Interviewer: The target is acyl carrier protein from Burkholderia, with the sequence: MADSSSTRLDALDIDAVVRRLQQHSGDIVFEQRVSIPEADVLCCRYKGERFNVKFDLDYGVFVDRVGELSDEDIAEIVGWLTAV

The starting minibinder is: SEELEEEVIELLKRIIELLEKIDDDNIKYQITERVRRFIRKVFNSGTDPTETLRKIIDFLKRIIEVLEELIKQNN

Designer: All structures and binding effects here are computed predictions, not laboratory measurements.

Interviewer: Before I order the binder mutations R34E and V66F, do they hurt binding?

Designer: Yes, predicted binding suffers badly, and no reliable complex emerges. R34, on helix 2, forms salt bridges with target E38 and D56, which glutamate would probably repel. On helix 3, phenylalanine may crowd target I36, where valine fits. The starting design remains the reference.

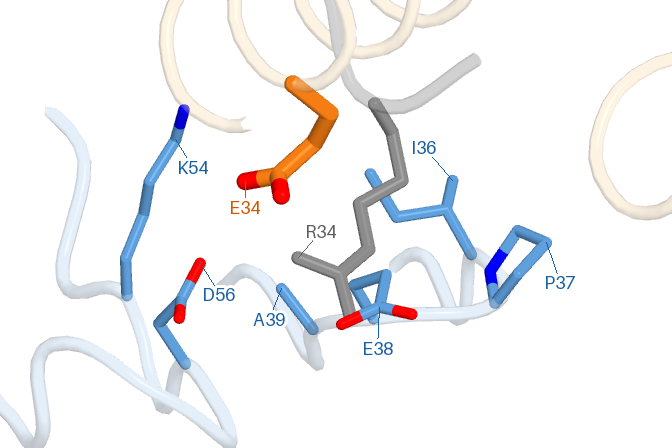
R34E near target I36, E38 and D56, with old side chains gray, new ones orange and target residues blue. Dashes in these pictures mark polar contacts in a single prediction; some don't hold up in repeat predictions, and the text doesn't count them.

Interviewer: Are E10R, Q30F and R34K together deleterious?

Designer: Yes, the prediction is weaker binding. On helix 2, F30 trades hydrogen bonds to target K54 and D64 for packing against target I36, A39, V41 and K54. K34 keeps the salt bridges and adds target D58, while position 10, on helix 1, stays off the interface. Binder I27 and I63 lose hydrophobic contacts, which may offset the gains.

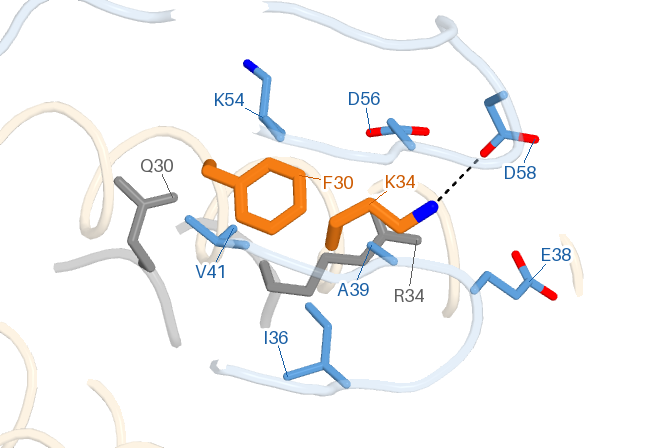
R34K and Q30F with target I36, E38, V41, K54 and D56.

Interviewer: So if I introduce I27E and F59Y, does binding go down?

Designer: It is predicted to drop sharply, with no dependable placement. I27, on helix 2, rests against target V34, an unwelcoming neighbor for a charge. F59, on helix 3, covers target P37, and the added hydroxyl could also interfere.

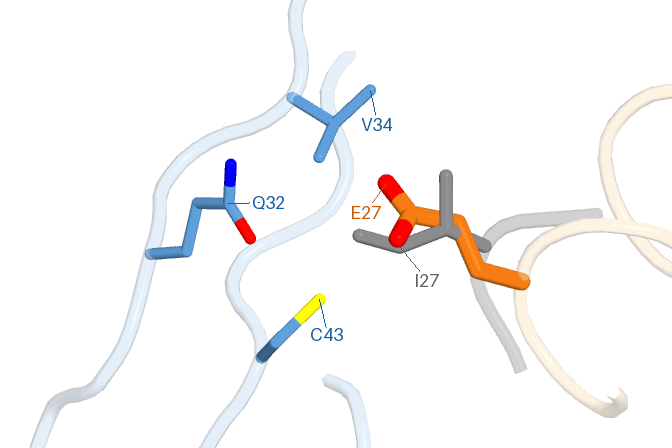
I27E, overlaid on the reference pose, near target Q32, V34 and C43.

Interviewer: Does N26V with K41E retain, exceed or fall short of the reference's binding?

Designer: It falls far short in the prediction, and the docking is uncertain. Both sit on helix 2. Valine cannot make N26's hydrogen bond to target N52, and glutamate reverses a charge that pairs with target E38 and D58.

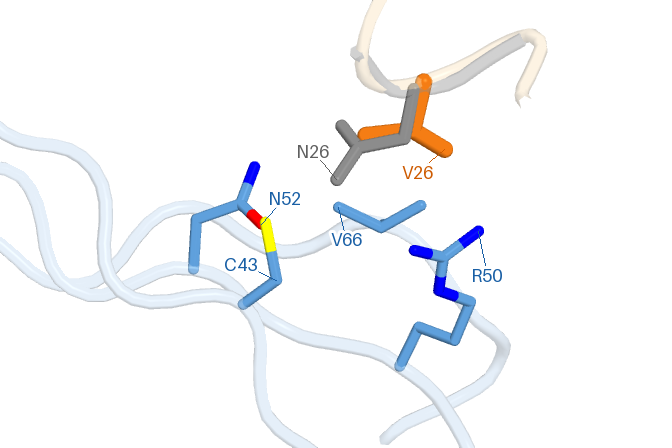
N26V, overlaid on the reference pose, near target R50, N52 and V66.

Interviewer: Would I hurt binding with I27M, K41R and Q73H?

Designer: Yes, severely, the prediction says, with no convincing complex. Methionine stays hydrophobic for target V34, arginine stays positive for target E38 and D58, and Q73, at the end of helix 3, only grazes target Q32. The contacts don't explain this loss.

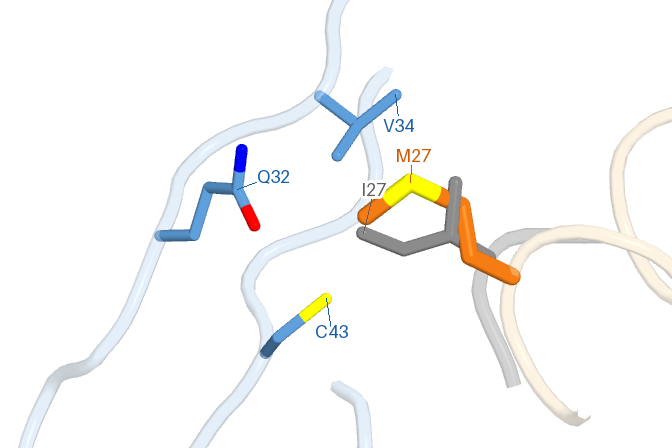
I27M, overlaid on the reference pose, near target Q32, V34 and C43.

Interviewer: Is Q30E with Q73V deleterious?

Designer: Strongly so, as modelled. E30 gains a salt bridge to target K54 and a hydrogen bond to target N52, but lies close to target D64, formerly a hydrogen-bond partner. That repulsion may outweigh the gains, though V73 also loses the faint contact with target Q32.

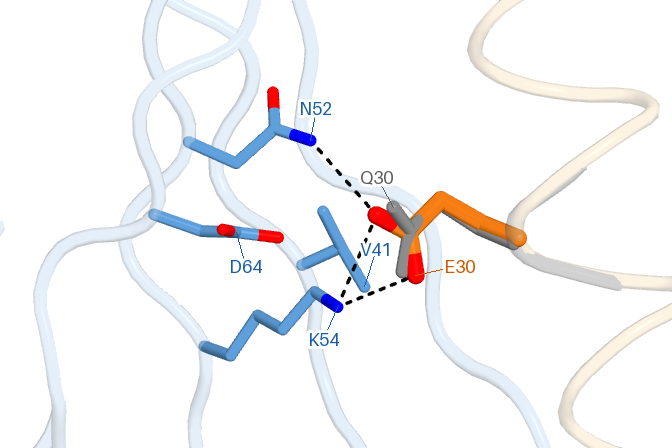
Q30E among target V41, N52, K54 and D64.

Interviewer: If I introduce N26D, R34K and R37Y, does binding drop?

Designer: Yes, steeply in the prediction, which finds no settled arrangement. D26 adds a charge near target N52, and K34 keeps one near target E38. R37, also on helix 2, pairs with target D56 and lies against target Y59. Tyrosine cannot form that salt bridge, a plausible but unisolated cause.

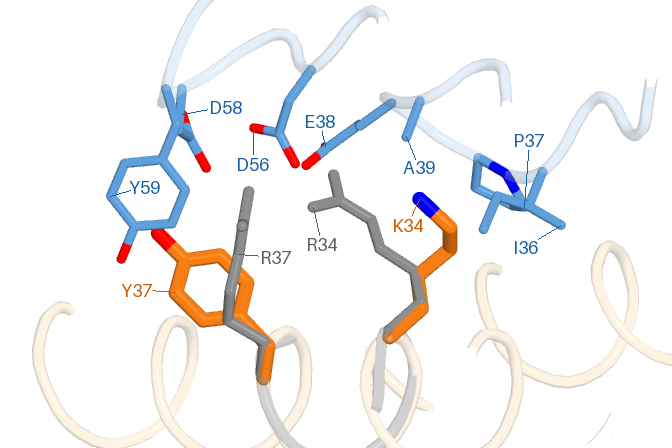
R34K and R37Y, overlaid on the reference pose, near target E38, D56, D58 and Y59.

Interviewer: How does R37K with K41M compare with the reference?

Designer: It is predicted to fall well short, without a trustworthy pose. Methionine gives up the salt bridges to target E38 and D58. Lysine stays positive, but may lack arginine's reach toward target D56 and its flat face for target Y59.

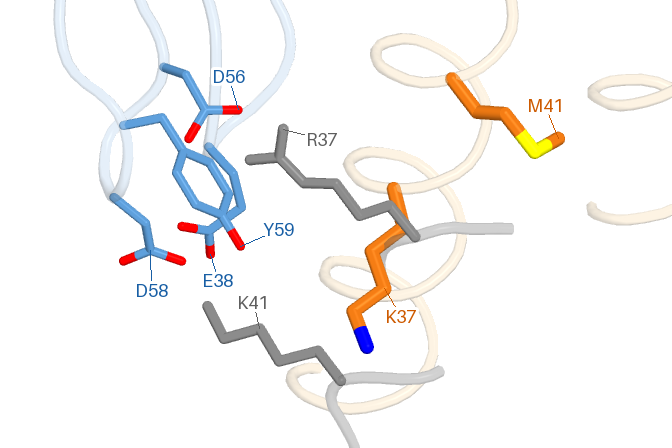
R37K and K41M beside target E38, D56, D58 and Y59.

Interviewer: Before I31T and L70A go on the order sheet, do they hurt?

Designer: Yes, expected binding suffers greatly, and the placement is unreliable. Alanine probably cannot reach target V34 from helix 3 as L70 does. I31, on helix 2, only brushes target I36, so threonine might instead disturb the binder's own packing.

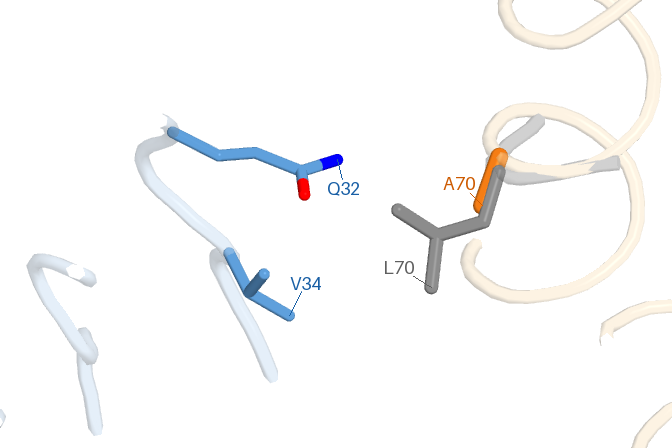
L70A, overlaid on the reference pose, near target Q32 and V34.

Interviewer: Are Q30N, R37E and F59G deleterious?

Designer: Very, by the prediction, with no credible complex. Asparagine shortens the reach to target K54 and D64, glutamate puts a like charge by target D56, and glycine removes the ring covering target P37. Any of these could be responsible.

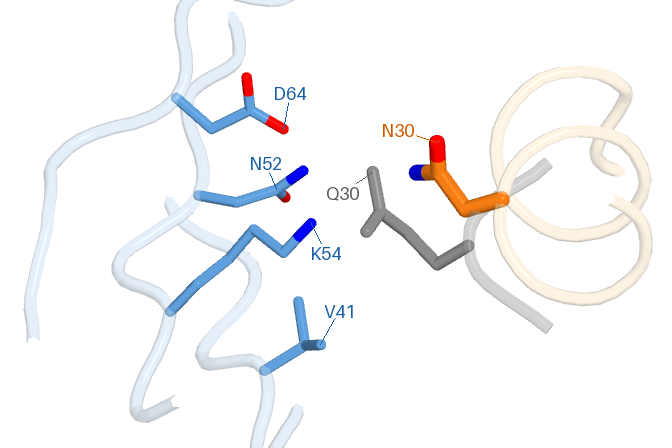
Q30N, overlaid on the reference pose, near target N52, K54 and D64.

Interviewer: So with I31M and R37N, does binding go down?

Designer: Predicted binding plunges, and the docking is again doubtful. Short, neutral asparagine cannot replace the salt bridge to target D56. Methionine alters a position marginal to target I36, but may contribute too.

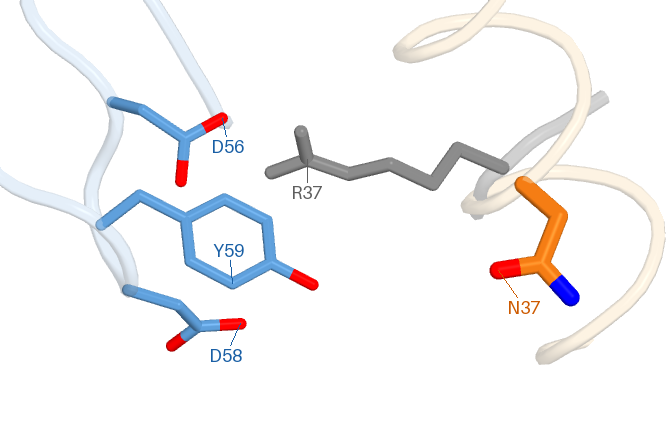
R37N with target D56, D58 and Y59.

Interviewer: Does F38K with F59S match, beat or trail the reference?

Designer: It trails by a wide predicted margin, with no clear pose. F38, on helix 2, just skims target E38, which lysine might seem to suit. But serine offers target P37 little surface, and losing both rings could loosen the binder's fold.

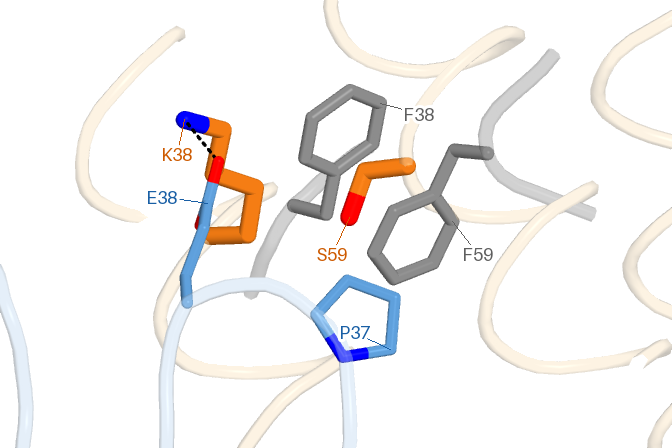
F38K and F59S next to target P37 and E38.

Interviewer: Would ordering D24E, R62V and V66L cost me binding?

Designer: Yes, a great deal in the prediction, which cannot place the binder reliably. D24, in the loop before helix 2, pairs with target R50, and glutamate lengthens that arm. On helix 3, valine offers less reach toward target P37, and leucine adds bulk against target I36. Poorer fit is a possible reason.

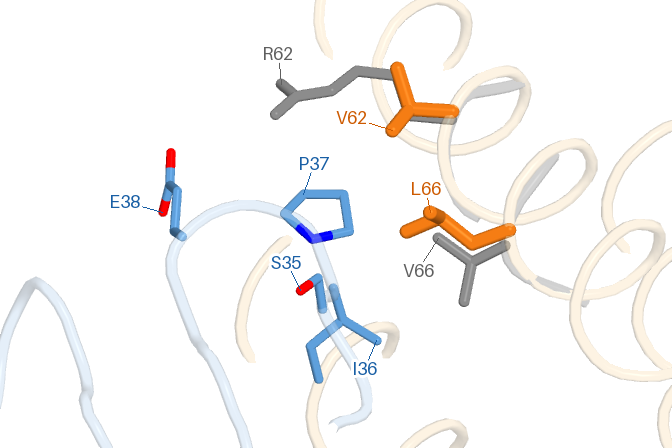
V66L and R62V, overlaid on the reference pose, near target I36 and P37.

Interviewer: Is N26D with R34G deleterious?

Designer: No, it is predicted to be advantageous, and becomes the reference. D26 keeps the hydrogen bond to target N52 and takes over target R50 from binder D24, despite the nearby target D64. G34 loses its salt bridges, but binder R37 and F38 now engage target E38, and binder I63 shifts from target P37 to I36. Neighbors apparently compensate. D26 also appears in round seven, so its company seems to matter.

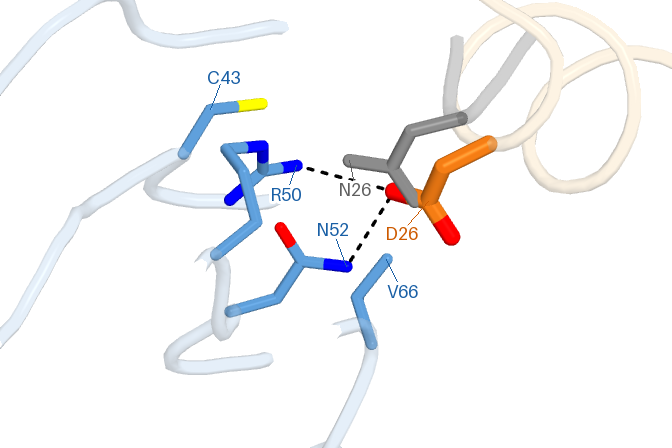
N26D with target R50, N52 and V66.

Interviewer: If I now introduce Q30F, G34K and R54T, does binding go down?

Designer: No, it goes up in the prediction, and all three carry forward. F30 exchanges its hydrogen bonds for packing on target A39, V41, K54 and D56. K34 fills glycine's gap, forming salt bridges with target E38, D56 and D58. Position 54, on helix 3, has no lasting contact either way. Binder D26 switches to target K54, and binder D24 regains target R50.

Interviewer: Why do F30 and K34 fare differently in round two?

Designer: Perhaps D26 now supplies the polar partner for target K54 that phenylalanine removes. Binder positions 10 and 54 also differ, so that is only an inference.

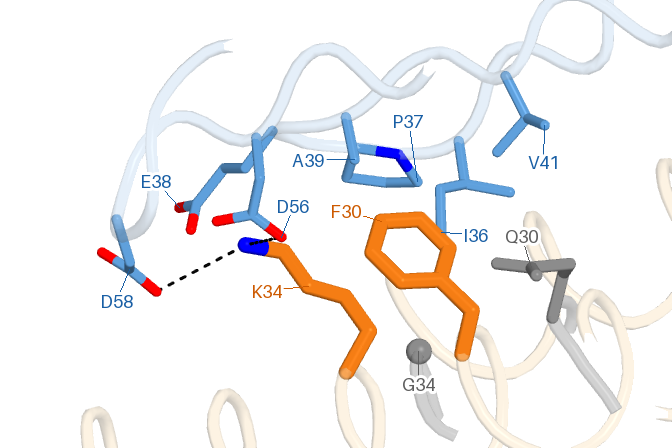
Q30F and G34K with target E38, A39, V41, D56 and D58.

Interviewer: Does R37K with F38R retain, exceed or fall short of this reference?

Designer: Its computed binding falls far short. K37 hydrogen-bonds to target Y59 but loses arginine's packing there and its salt bridges to target D56 and D58. R38 trades packing on target E38 for a salt bridge, while binder K41 loses its own to that residue. Keeping the positive charge at 37 appears insufficient.

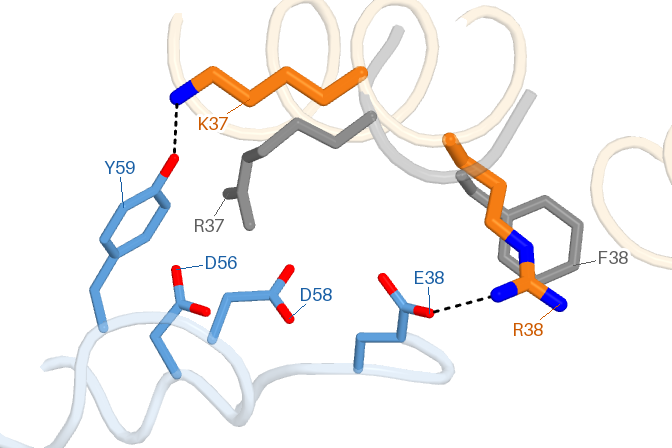
R37K and F38R facing target E38, D56, D58 and Y59.

Interviewer: Before I order F38Y, R62G and N74V, do they hurt?

Designer: Yes, predicted binding suffers. Y38 lies against target E38 as phenylalanine does, and V74, near the binder's end, drops only a glancing contact with target Q32. G62 is the likelier cause: it loses packing on target P37 and a hydrogen bond to the backbone of target S35, though binder I63 now reaches that proline.

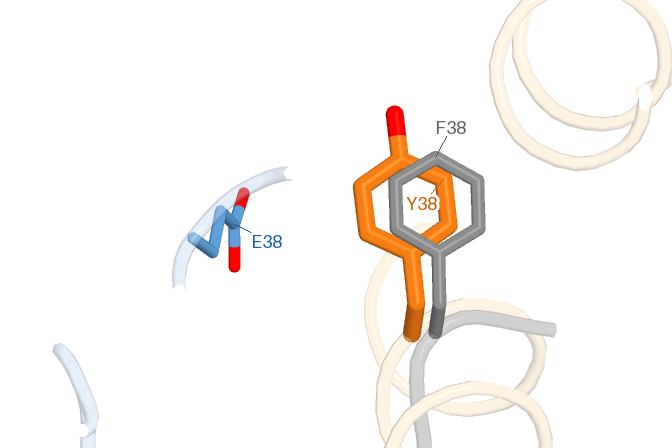
F38Y beside target E38.

Interviewer: Is E33D with I63V deleterious?

Designer: No, the prediction improves, making this the reference. On helix 2, E33 has no steady partner, whereas the shorter D33 hydrogen-bonds to target Y59, as binder R37 now does too. V63, on helix 3, keeps the contact with target I36 using less bulk, and binder L70 gains target Q32. The partners may nestle together better, but neither mutation is isolated.

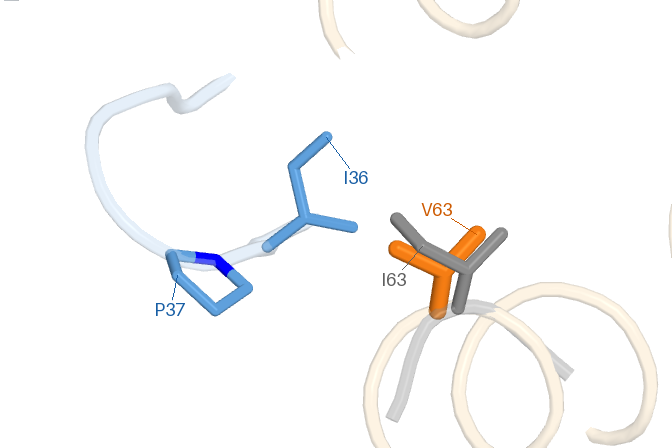
I63V next to target I36 and P37.

Interviewer: So if I introduce K34A, F59D and N74R, does binding go down?

Designer: Yes, a large drop is predicted. A34 loses the salt bridges to target E38, D56 and D58, and D59 sets a charge against nonpolar target P37. R74 reaches beyond target Q32 to pair with target E31, but approaches the positive target R45 and R50. Since glycine at 34 is tolerated in round fourteen, I wouldn't blame alanine alone.

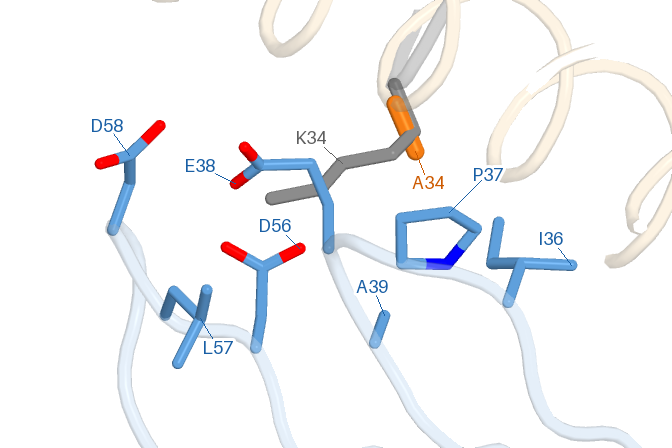
K34A with target I36, E38, D56 and D58.

Interviewer: Which design is best overall?

Designer: The one from round eighteen, carrying N26D, Q30F, E33D, K34 in place of R34, R54T and I63V. Its predicted binding is far better than the start's, with a confidently modelled interface. Its sequence is: SEELEEEVIELLKRIIELLEKIDDDDIKYFITDKVRRFIRKVFNSGTDPTETLTKIIDFLKRVIEVLEELIKQNN

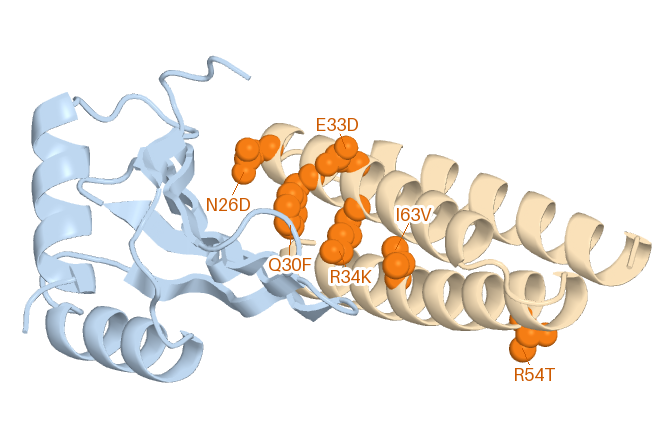
The final complex, with the target pale blue, the binder pale orange and side chains differing from the start as orange spheres.

Interviewer: What does this target want from a binder?

Designer: The predictions favor positive side chains on helix 2 facing the target's acidic E38, D56 and D58: lysine at 34 and 41, and especially arginine at 37, which joins binder D33 in engaging target Y59. They favor aspartates at binder 24 and 26 for target R50 and K54, and, alongside those, phenylalanine at 30 over target A39 and V41.

The other contacts are mostly packing: binder F38 against target E38, binder F59 and R62 around target P37, valines at binder 63 and 66 against target I36, and binder L70 on target V34.

They disfavor replacing binder R37, putting acids at binder 34 or 41, and stripping or charging the hydrophobic contacts. Because every mutation comes with others, these preferences are best read as combinations.